Mutating a nanobody against a copper-binding protein

The target is the copper-binding protein from Azospira inquinata, or possibly one domain of it: MSPIPIAGQGTVPAESEAPAIPALIRKVDIAKARVMLTHAPVPSLHMSAMTMYFPVKDPAQLQGLKPGMKVQVVFSEREGRVEVAGIRAEE

The starting nanobody, with residues numbered sequentially along the chain: QVQLAESGGGLVQAGGSLRLSCAASGRKLKMFYMGWFRQAPGKERDFVAGIGFASGETYYADSVKGRFTITRDNYKNTLYLQMDSLKPEDTAVYYCKGLFYDEEEEDLIIVWGQGTLVTVSS

Predicted structure:
């Protein structure tokens, strides 16, 4: 039986599950599979609030996302790069 | 690209002090975060201290608060960790980590140094 993850609990960097981070979509770049986000701090990666493009792990997650939408984002580190592991619209 | 090089490790008696340095070299990229981690033999790499570039906000693991101080010299592109009141349990390889933005690749890069050994004898 697998342990149940504890949502919202911070972990040391490079650990498995990270909490969802609120963000605002500034731009969506479907062709490059990336999204420009203004996001809240990401404690699990020791990343401050910023506005940047991030590559998206699964480009299908960009479907239906548009500038101005508020989203919840899960960031992760993969092969020395920061990426969006999950992204969903708020509502 | 970007390389991080740690220095300042060594052997010190309990109660003593060391200052670690981490110099960034190679392409000048925008630094968003730099920090120190440590790994004792047979254990996972643990967070020690970090500093955010935009806010200047510092973070410390509970085990080092009040004893360690992280600082940054932006002119020299160097991160420091002042370690005071050292204890045998501080013995570990200390690693520098940086989070950088590469404007040409439009991408965040995580870079680790090679590590510097700190041994605290009782």
């Amino acid at each position: 039986m697998s342990p149940i993850p504890i949502a919202g609990q911070g972990t040391v960097p490079a650990e498995s599950e990270a909490p969802a981070i609120p963000a605002l979509i500034r731009k969506v770049d479907i062709a490059k599979a990336r999204v420009m986000l203004t996001h809240a701090p990401v404690p699990s990666l020791h990343m401050s609030a910023m506005t940047m493009y991030f590559p998206v792990k699964d480009p299908a997650q960009l479907q239906g996302l548009k500038p101005g939408m508020k989203v919840q984002v899960v960031f992760s580190e993969r092969e020395g790069r920061v990426e969006v592991a999950g992204i969903r619209a708020e509502e | 690209q970007v390389q991080l090089a740690e220095s300042g490790g060594g052997l010190v008696q309990a109660g003593g002090s060391l200052r670690l340095s981490c110099a960034a070299s190679g392409r000048k990229l925008k630094m968003f975060y730099m920090g120190w981690f440590r790994q004792a033999p047979g254990k996972e790499r643990d967070f020690v201290a970090g500093i955010g570039f935009a806010s200047g906000e510092t973070y410390y693991a509970d085990s080092v608060k009040g004893r360690f101080t992280i600082t940054r010299d932006n002119y020299k592109n160097t991160l420091y960790l002042q370690m005071d009141s050292l204890k045998p349990e501080d013995t570990a390889v200390y690693y520098c980590k940086g989070l950088f933005y590469d404007e040409e690749e439009e991408d965040l890069i995580i870079v680790w140094g090679q590590g510097t050994l700190v041994t605290v004898s009782s």

All structures and outcomes here come from a structure prediction model rather than measurement, and real binding may differ.

Q: What does Y33F, in the binder's CDR1, do?

A: The mutant is superior by the score and becomes the parent sequence. Tyrosine and phenylalanine both rest against target H46, although the binder repositions. Only the hydroxyl is removed, which suggests that the ring is the useful part.

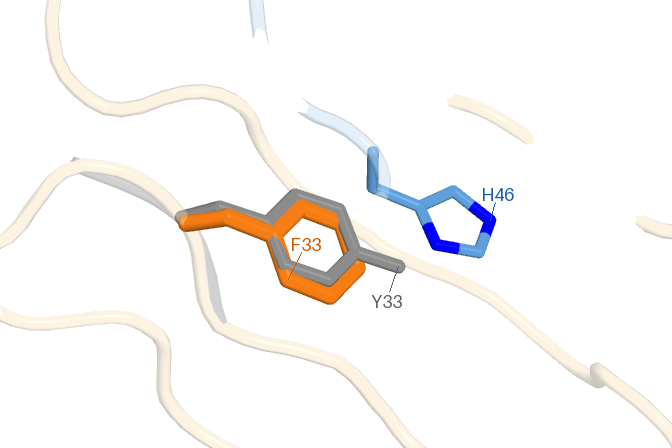
Y33F beside target H46, with the old binder laid onto the new pose; close-ups show old side chains in gray, new ones in orange and target residues in blue. Only one of the repeated predictions is pictured each time, with dashes for its possible hydrogen bonds; some don't hold up in repeat predictions, and the text doesn't count them.

Q: What follows from G52R in CDR2?

A: It is predicted to be advantageous and is kept. Glycine has no consistent contact, whereas arginine reaches far enough to graze target H46 and S48. The binder resettles, and its Y59 gains a hydrogen bond to H46, so the benefit may be partly indirect.

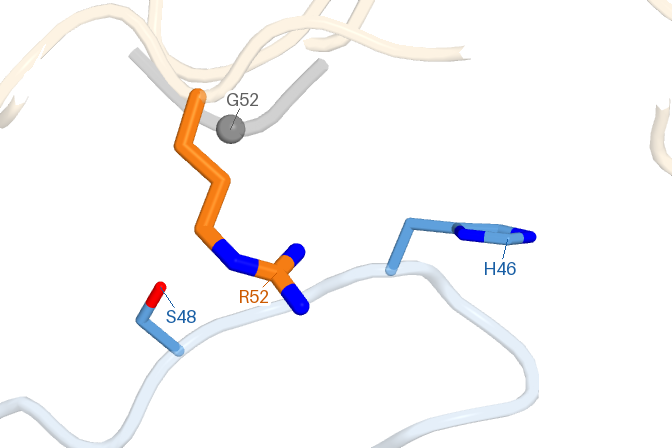
G52R with target H46 and S48.

Q: How does L99F, in CDR3, fare?

A: The mutant is far inferior by the score and is dropped. Leucine nestles against target M47, but with phenylalanine the binder cannot be placed reliably. The larger, rigid ring may not fit, though there are no dependable contacts to confirm this.

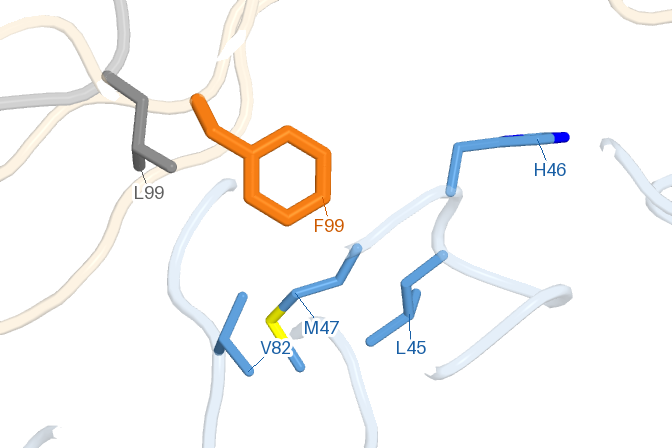
L99F with target L45, H46, M47 and V82.

Q: What happens with Y59Q in CDR2 and D107F in CDR3 together?

A: The pair is predicted to be tolerated, with no real gain, so the parent sequence stays. Glutamine loses the tyrosine's hydrogen bond to target H46. Phenylalanine gives up the aspartate's salt bridge to target R81 and lies against R34, F54, P55 and R81. The new packing may offset the lost polar bonds.

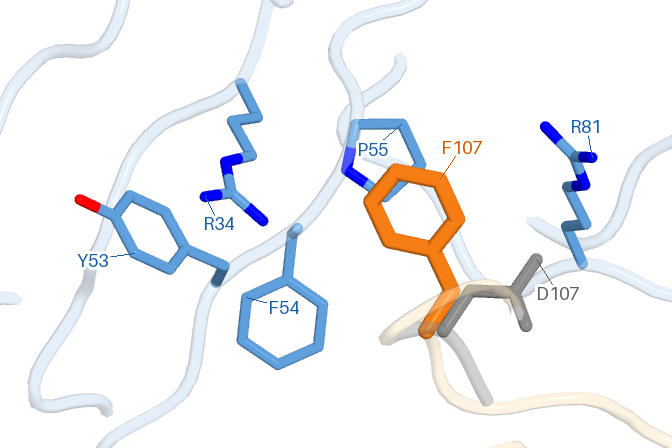
D107F with target R34, Y53, F54, P55 and R81.

Q: What if CDR1 takes F33L?

A: This is predicted to be severely damaging and is discarded. Leucine still meets target H46, but the binder moves, its Y59 loses the hydrogen bond to H46, and its L108 picks up target M50. Hydrophobicity alone seems insufficient: a flat ring probably suits the histidine better than a branched chain.

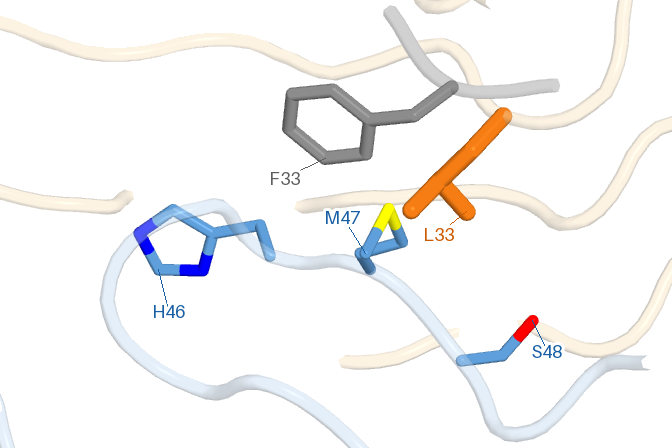
F33L with target H46, M47 and S48.

Q: And two arginines, F32R in CDR1 and Y59R in CDR2?

A: By the score, this mutant is far inferior, and it is set aside. Phenylalanine's packing against target M50 gives way to a light brush with M50 and M52, and R59 only skims target H46, without the hydrogen bond. As the binder moves, CDR3 gains bonds to target E77, R34 and Y53, but loses its salt bridge to R34, packing against R81 and a backbone bond to V82. A charge beside methionines is plausibly unfavorable, but either mutation could be responsible.

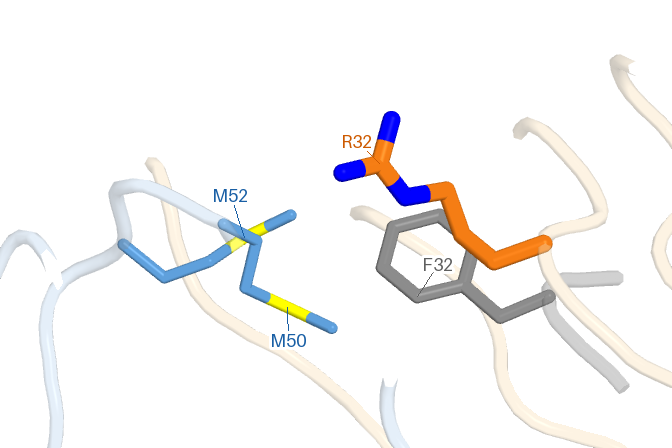
F32R with target M50 and M52.

Q: What comes of E106Q with D107E in CDR3?

A: The pair is superior by the score and enters the parent sequence. Q106 surrenders the salt bridge to target R34, but E107, one carbon longer than aspartate, bridges both R34 and R81. In the adjusted pose, binder K97 pairs with target E77, E105 makes a backbone hydrogen bond to R34, and I110 rests on G80, while L108 loses its backbone bond to V82 and I109 leaves R81. One acid serving both arginines is a plausible benefit, though the two mutations cannot be separated.

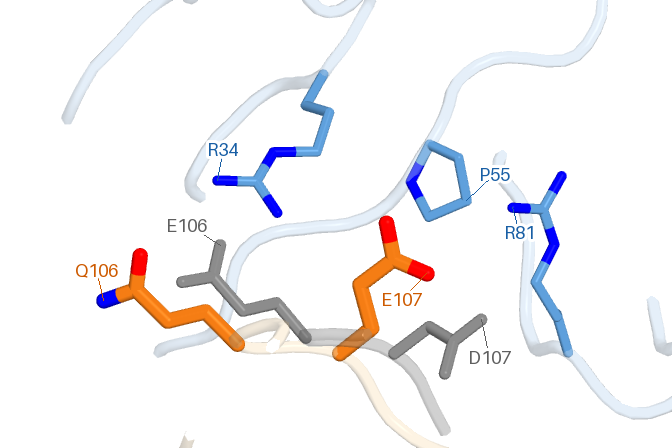
D107E and E106Q with target R34, P55 and R81.

Q: How does F32L in CDR1 compare?

A: It is predicted to be damaging and is not adopted. Phenylalanine covers target M50 and M52, while leucine only grazes M50. The binder shifts and its L108 reaches target M47, but in this parent sequence that apparently fails to make up for the ring.

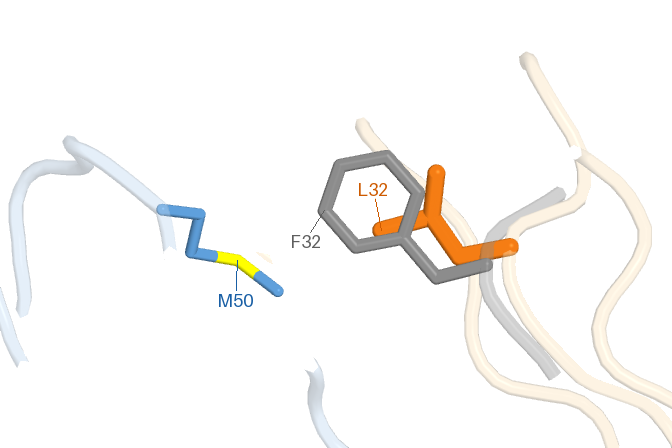
F32L near target M50, with the old binder laid onto the new pose.

Q: What does E103P do in CDR3?

A: The mutant is superior by the score and takes over as the parent sequence. Neither residue has a lasting contact with the target, so contacts do not explain the gain. Proline restricts the backbone and might help hold the loop in shape.

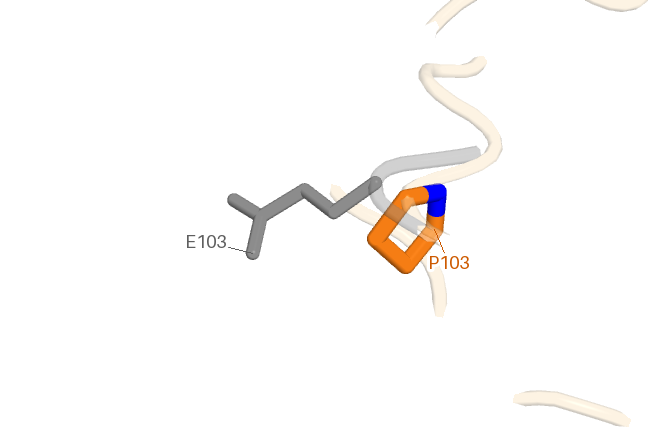
E103P, with no target residue close enough to be drawn.

Q: What about E107Q, in the same loop?

A: It is inferior by the score, so glutamate stays. E107 forms salt bridges with target R34 and R81 and leans on Y53 and P55; glutamine keeps only packing against R81. Binder L99 gains contact with target M47, evidently too little to compensate. Because the two side chains are so alike in size, the result points to the value of the charge.

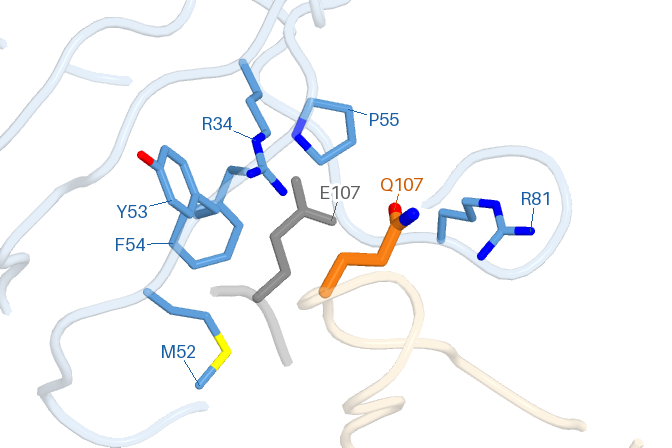
E107Q with target R34, M52, Y53, F54, P55 and R81.

Q: What is the effect of L108A with I110V in CDR3?

A: Together they are predicted to be advantageous, and both carry forward. Leucine lies against target M50, M52, F54 and V82, whereas alanine only brushes M52, G80, R81 and V82. V110 loses V82 but keeps target E77 and G80, including the backbone bond to G80. Meanwhile binder L99 gains packing with M47, E105 a salt bridge with R34, and Q106 a backbone bond with Y53. The smaller side chains may let the loop seat better, though neither can be credited alone.

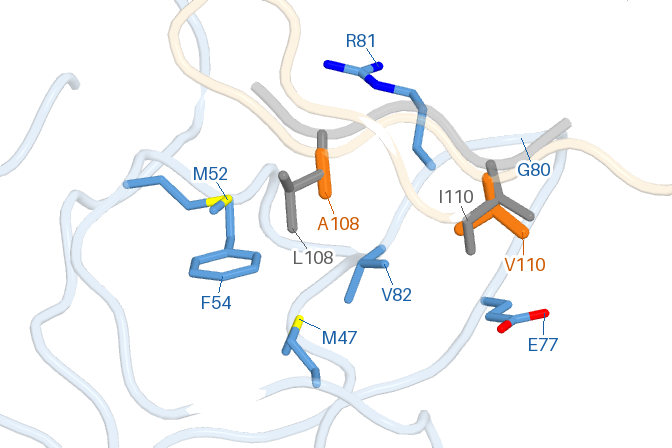
L108A and I110V with target M47, M52, F54, E77, G80, R81 and V82.

Q: Where does G56S in CDR2 leave the design?

A: It is level by the score, and the parent sequence stands. Neither glycine nor serine engages the target consistently, which fits the lack of effect.

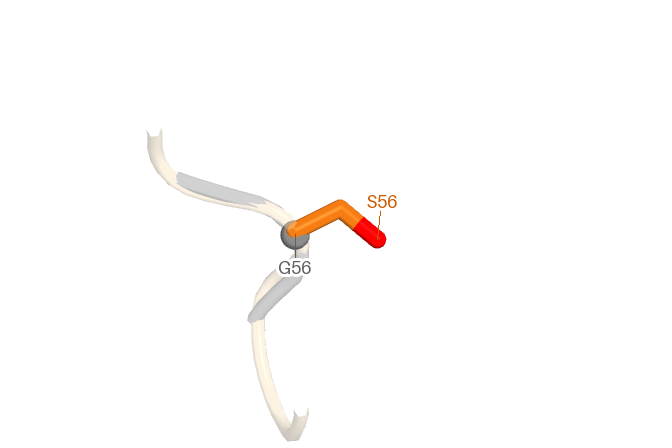
G56S, with the old binder laid onto the new pose and no target residue close enough to be drawn.

Q: And A54E, also in CDR2?

A: The mutation is predicted to be tolerated but is not kept. Alanine has no regular contact; glutamate forms a hydrogen bond to target S48, and binder Y59 gains packing against H46. The new bond may merely replace one that the glutamate would make with water.

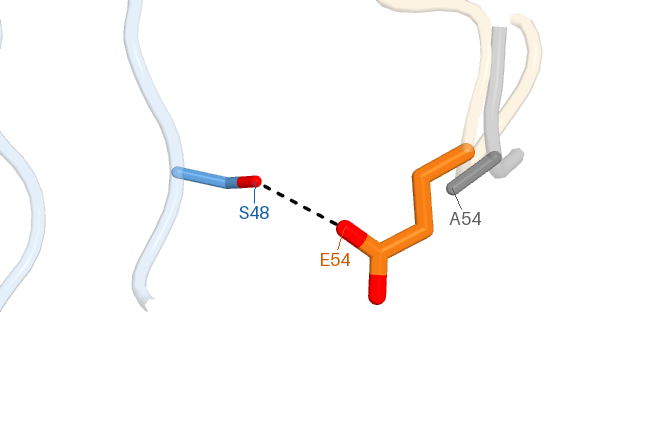
A54E with target S48.

Q: How do L99I and A108M in CDR3 perform together?

A: They are predicted to be severely damaging, and both are dropped. Isoleucine loses leucine's contact with target M47 and just grazes L45. Methionine turns alanine's light touch into packing against target M47, M50, M52 and V82. Branching near the backbone may misplace residue 99, or methionine may crowd the loop; the pair cannot tell us which.

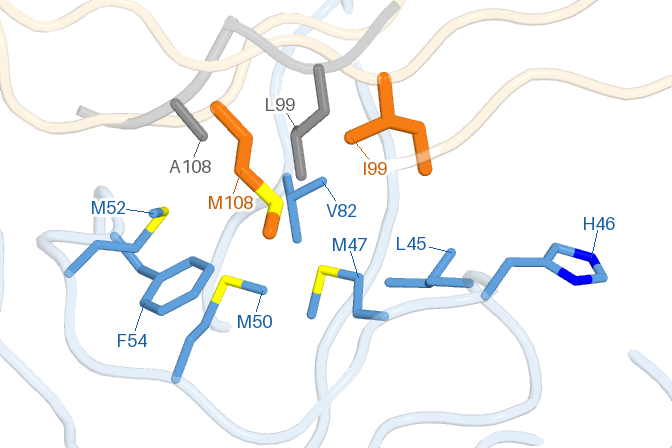
A108M and L99I with target L45, H46, M47, M50, M52, F54 and V82.

Q: What does Y59L do in CDR2?

A: It is predicted to be tolerated, and the parent sequence is unchanged. Leucine cannot make tyrosine's hydrogen bond to target H46 and only skims it. Binder F37 also leaves H46, while Y101 gains target M50 and A108 gains M52. The hydrogen bond appears dispensable.

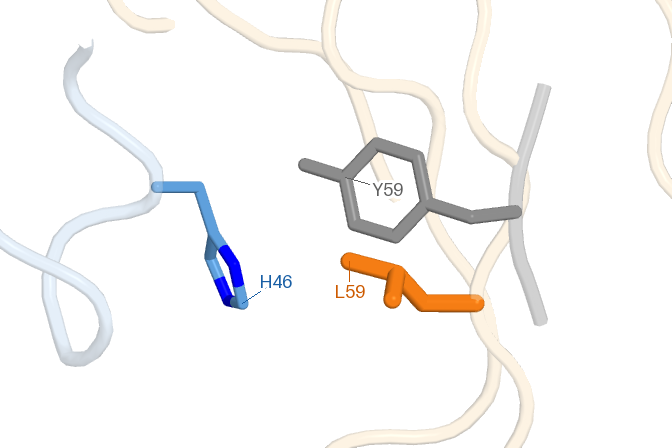
Y59L with target H46.

Q: What happens when F32L in CDR1 is combined with S55D in CDR2?

A: This mutant is superior by the score and becomes the parent sequence. Leucine keeps the packing against target M50 but gives up M52, and neither serine nor aspartate at 55 holds a contact. Binder F37 and Y59 lose their packing and hydrogen bond, respectively, with target H46. These contacts do not explain the gain. F32L alone was predicted to be damaging earlier, but CDR3 has changed since, so the reversal cannot be assigned to S55D.

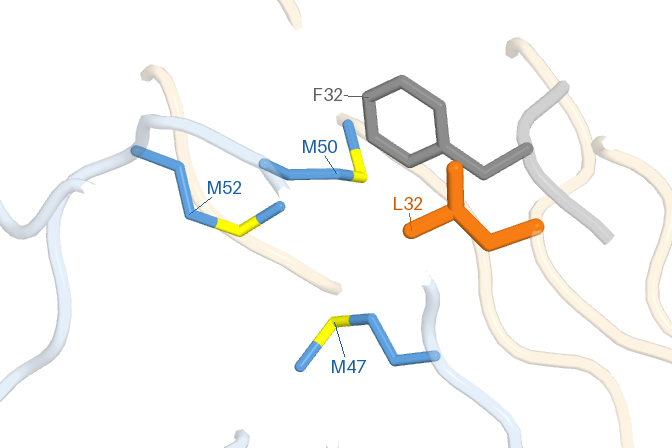
F32L with target M47, M50 and M52.

Q: What results from Y101G in CDR3?

A: The mutant is inferior by the score, and tyrosine is retained. Its ring lies against target M52, which glycine hardly reaches. Aromatic rings pair well with methionine, so lost packing is a likely cause, perhaps alongside a floppier loop.

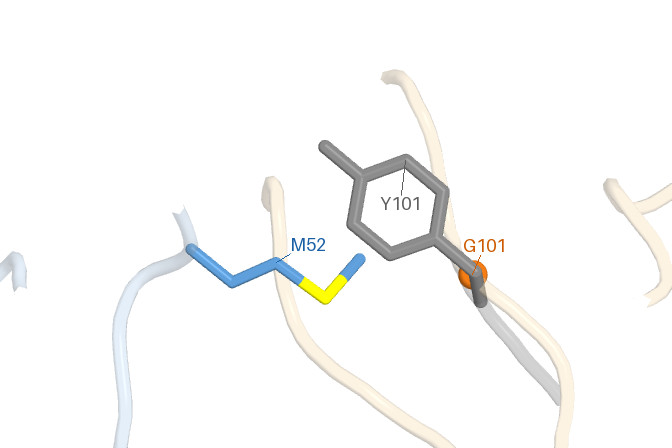
Y101G with target M52.

Q: How about I109N in CDR3?

A: The score is essentially unchanged, and so the parent sequence stays. Isoleucine and asparagine each make only glancing contact with target G80, suggesting that this side chain contributes little.

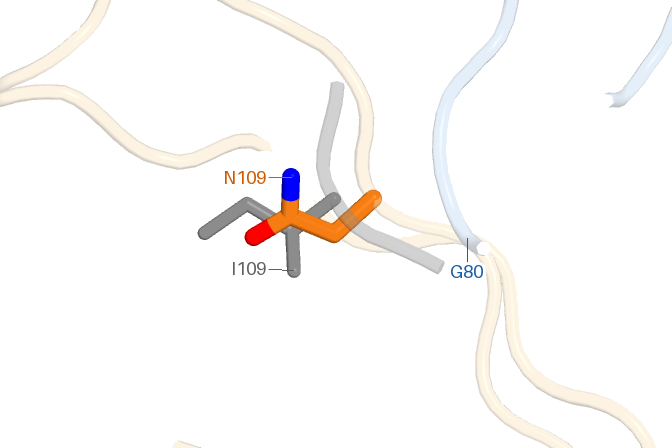
I109N with target G80.

Q: What do F33T in CDR1 and R52Y in CDR2 do together?

A: The combination is far inferior by the score and is discarded. The binder moves, with threonine still against target H46 and tyrosine extending arginine's H46 contact to M47 and S48. Losing the ring at 33 would fit the F33L result, but R52Y may share the responsibility.

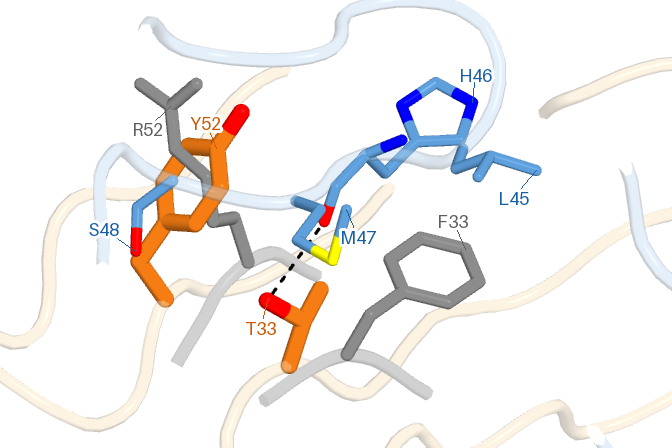
R52Y and F33T with target L45, H46, M47 and S48.

The best design carries F32L, Y33F, G52R, S55D, E103P, E106Q, D107E, L108A and I110V. It is far superior to the start by the score, and its interface is predicted with confidence.

Its sequence: QVQLAESGGGLVQAGGSLRLSCAASGRKLKMLFMGWFRQAPGKERDFVAGIRFADGETYYADSVKGRFTITRDNYKNTLYLQMDSLKPEDTAVYYCKGLFYDPEEQEAIVVWGQGTLVTVSS

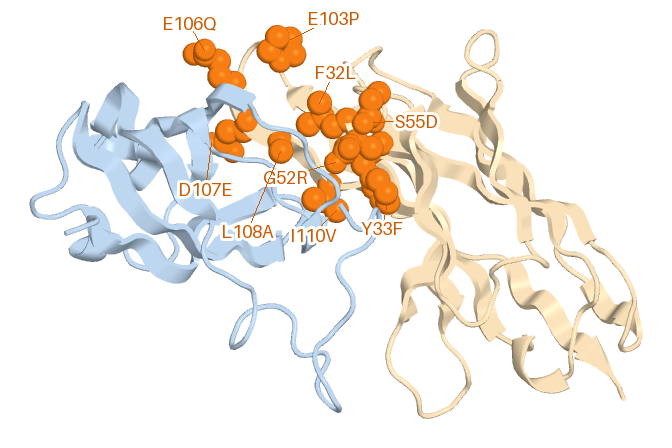
The final complex, with the target in pale blue, the binder in pale orange and side chains that differ from the start as orange spheres.

Against this target, the predictions favor an aromatic ring at binder position 33, preferably phenylalanine, meeting target H46 alongside R52, Y59 and framework F47. The target's methionines call for nonpolar packing: binder L99 against M47, Y101 against M52, and leucine or phenylalanine at 32 against M50, depending on the rest of the sequence.

In CDR3, the predictions favor glutamate at 107 between target R34 and R81, with K97 opposite target E77. Small residues at 108 and 110 do well as a pair, in a loop whose backbone bonds run from binder 105, 106 and 110 to target R34, Y53 and G80. Proline is favored at 103, while 54, 56, 59 and 109 accept the substitutions tried.

The predictions argue against removing the ring at 33 or 101, putting phenylalanine at 99, or swapping E107 for glutamine. They also disfavor F32R with Y59R, and L99I with A108M. Added contact alone is a poor guide to how a mutant scores.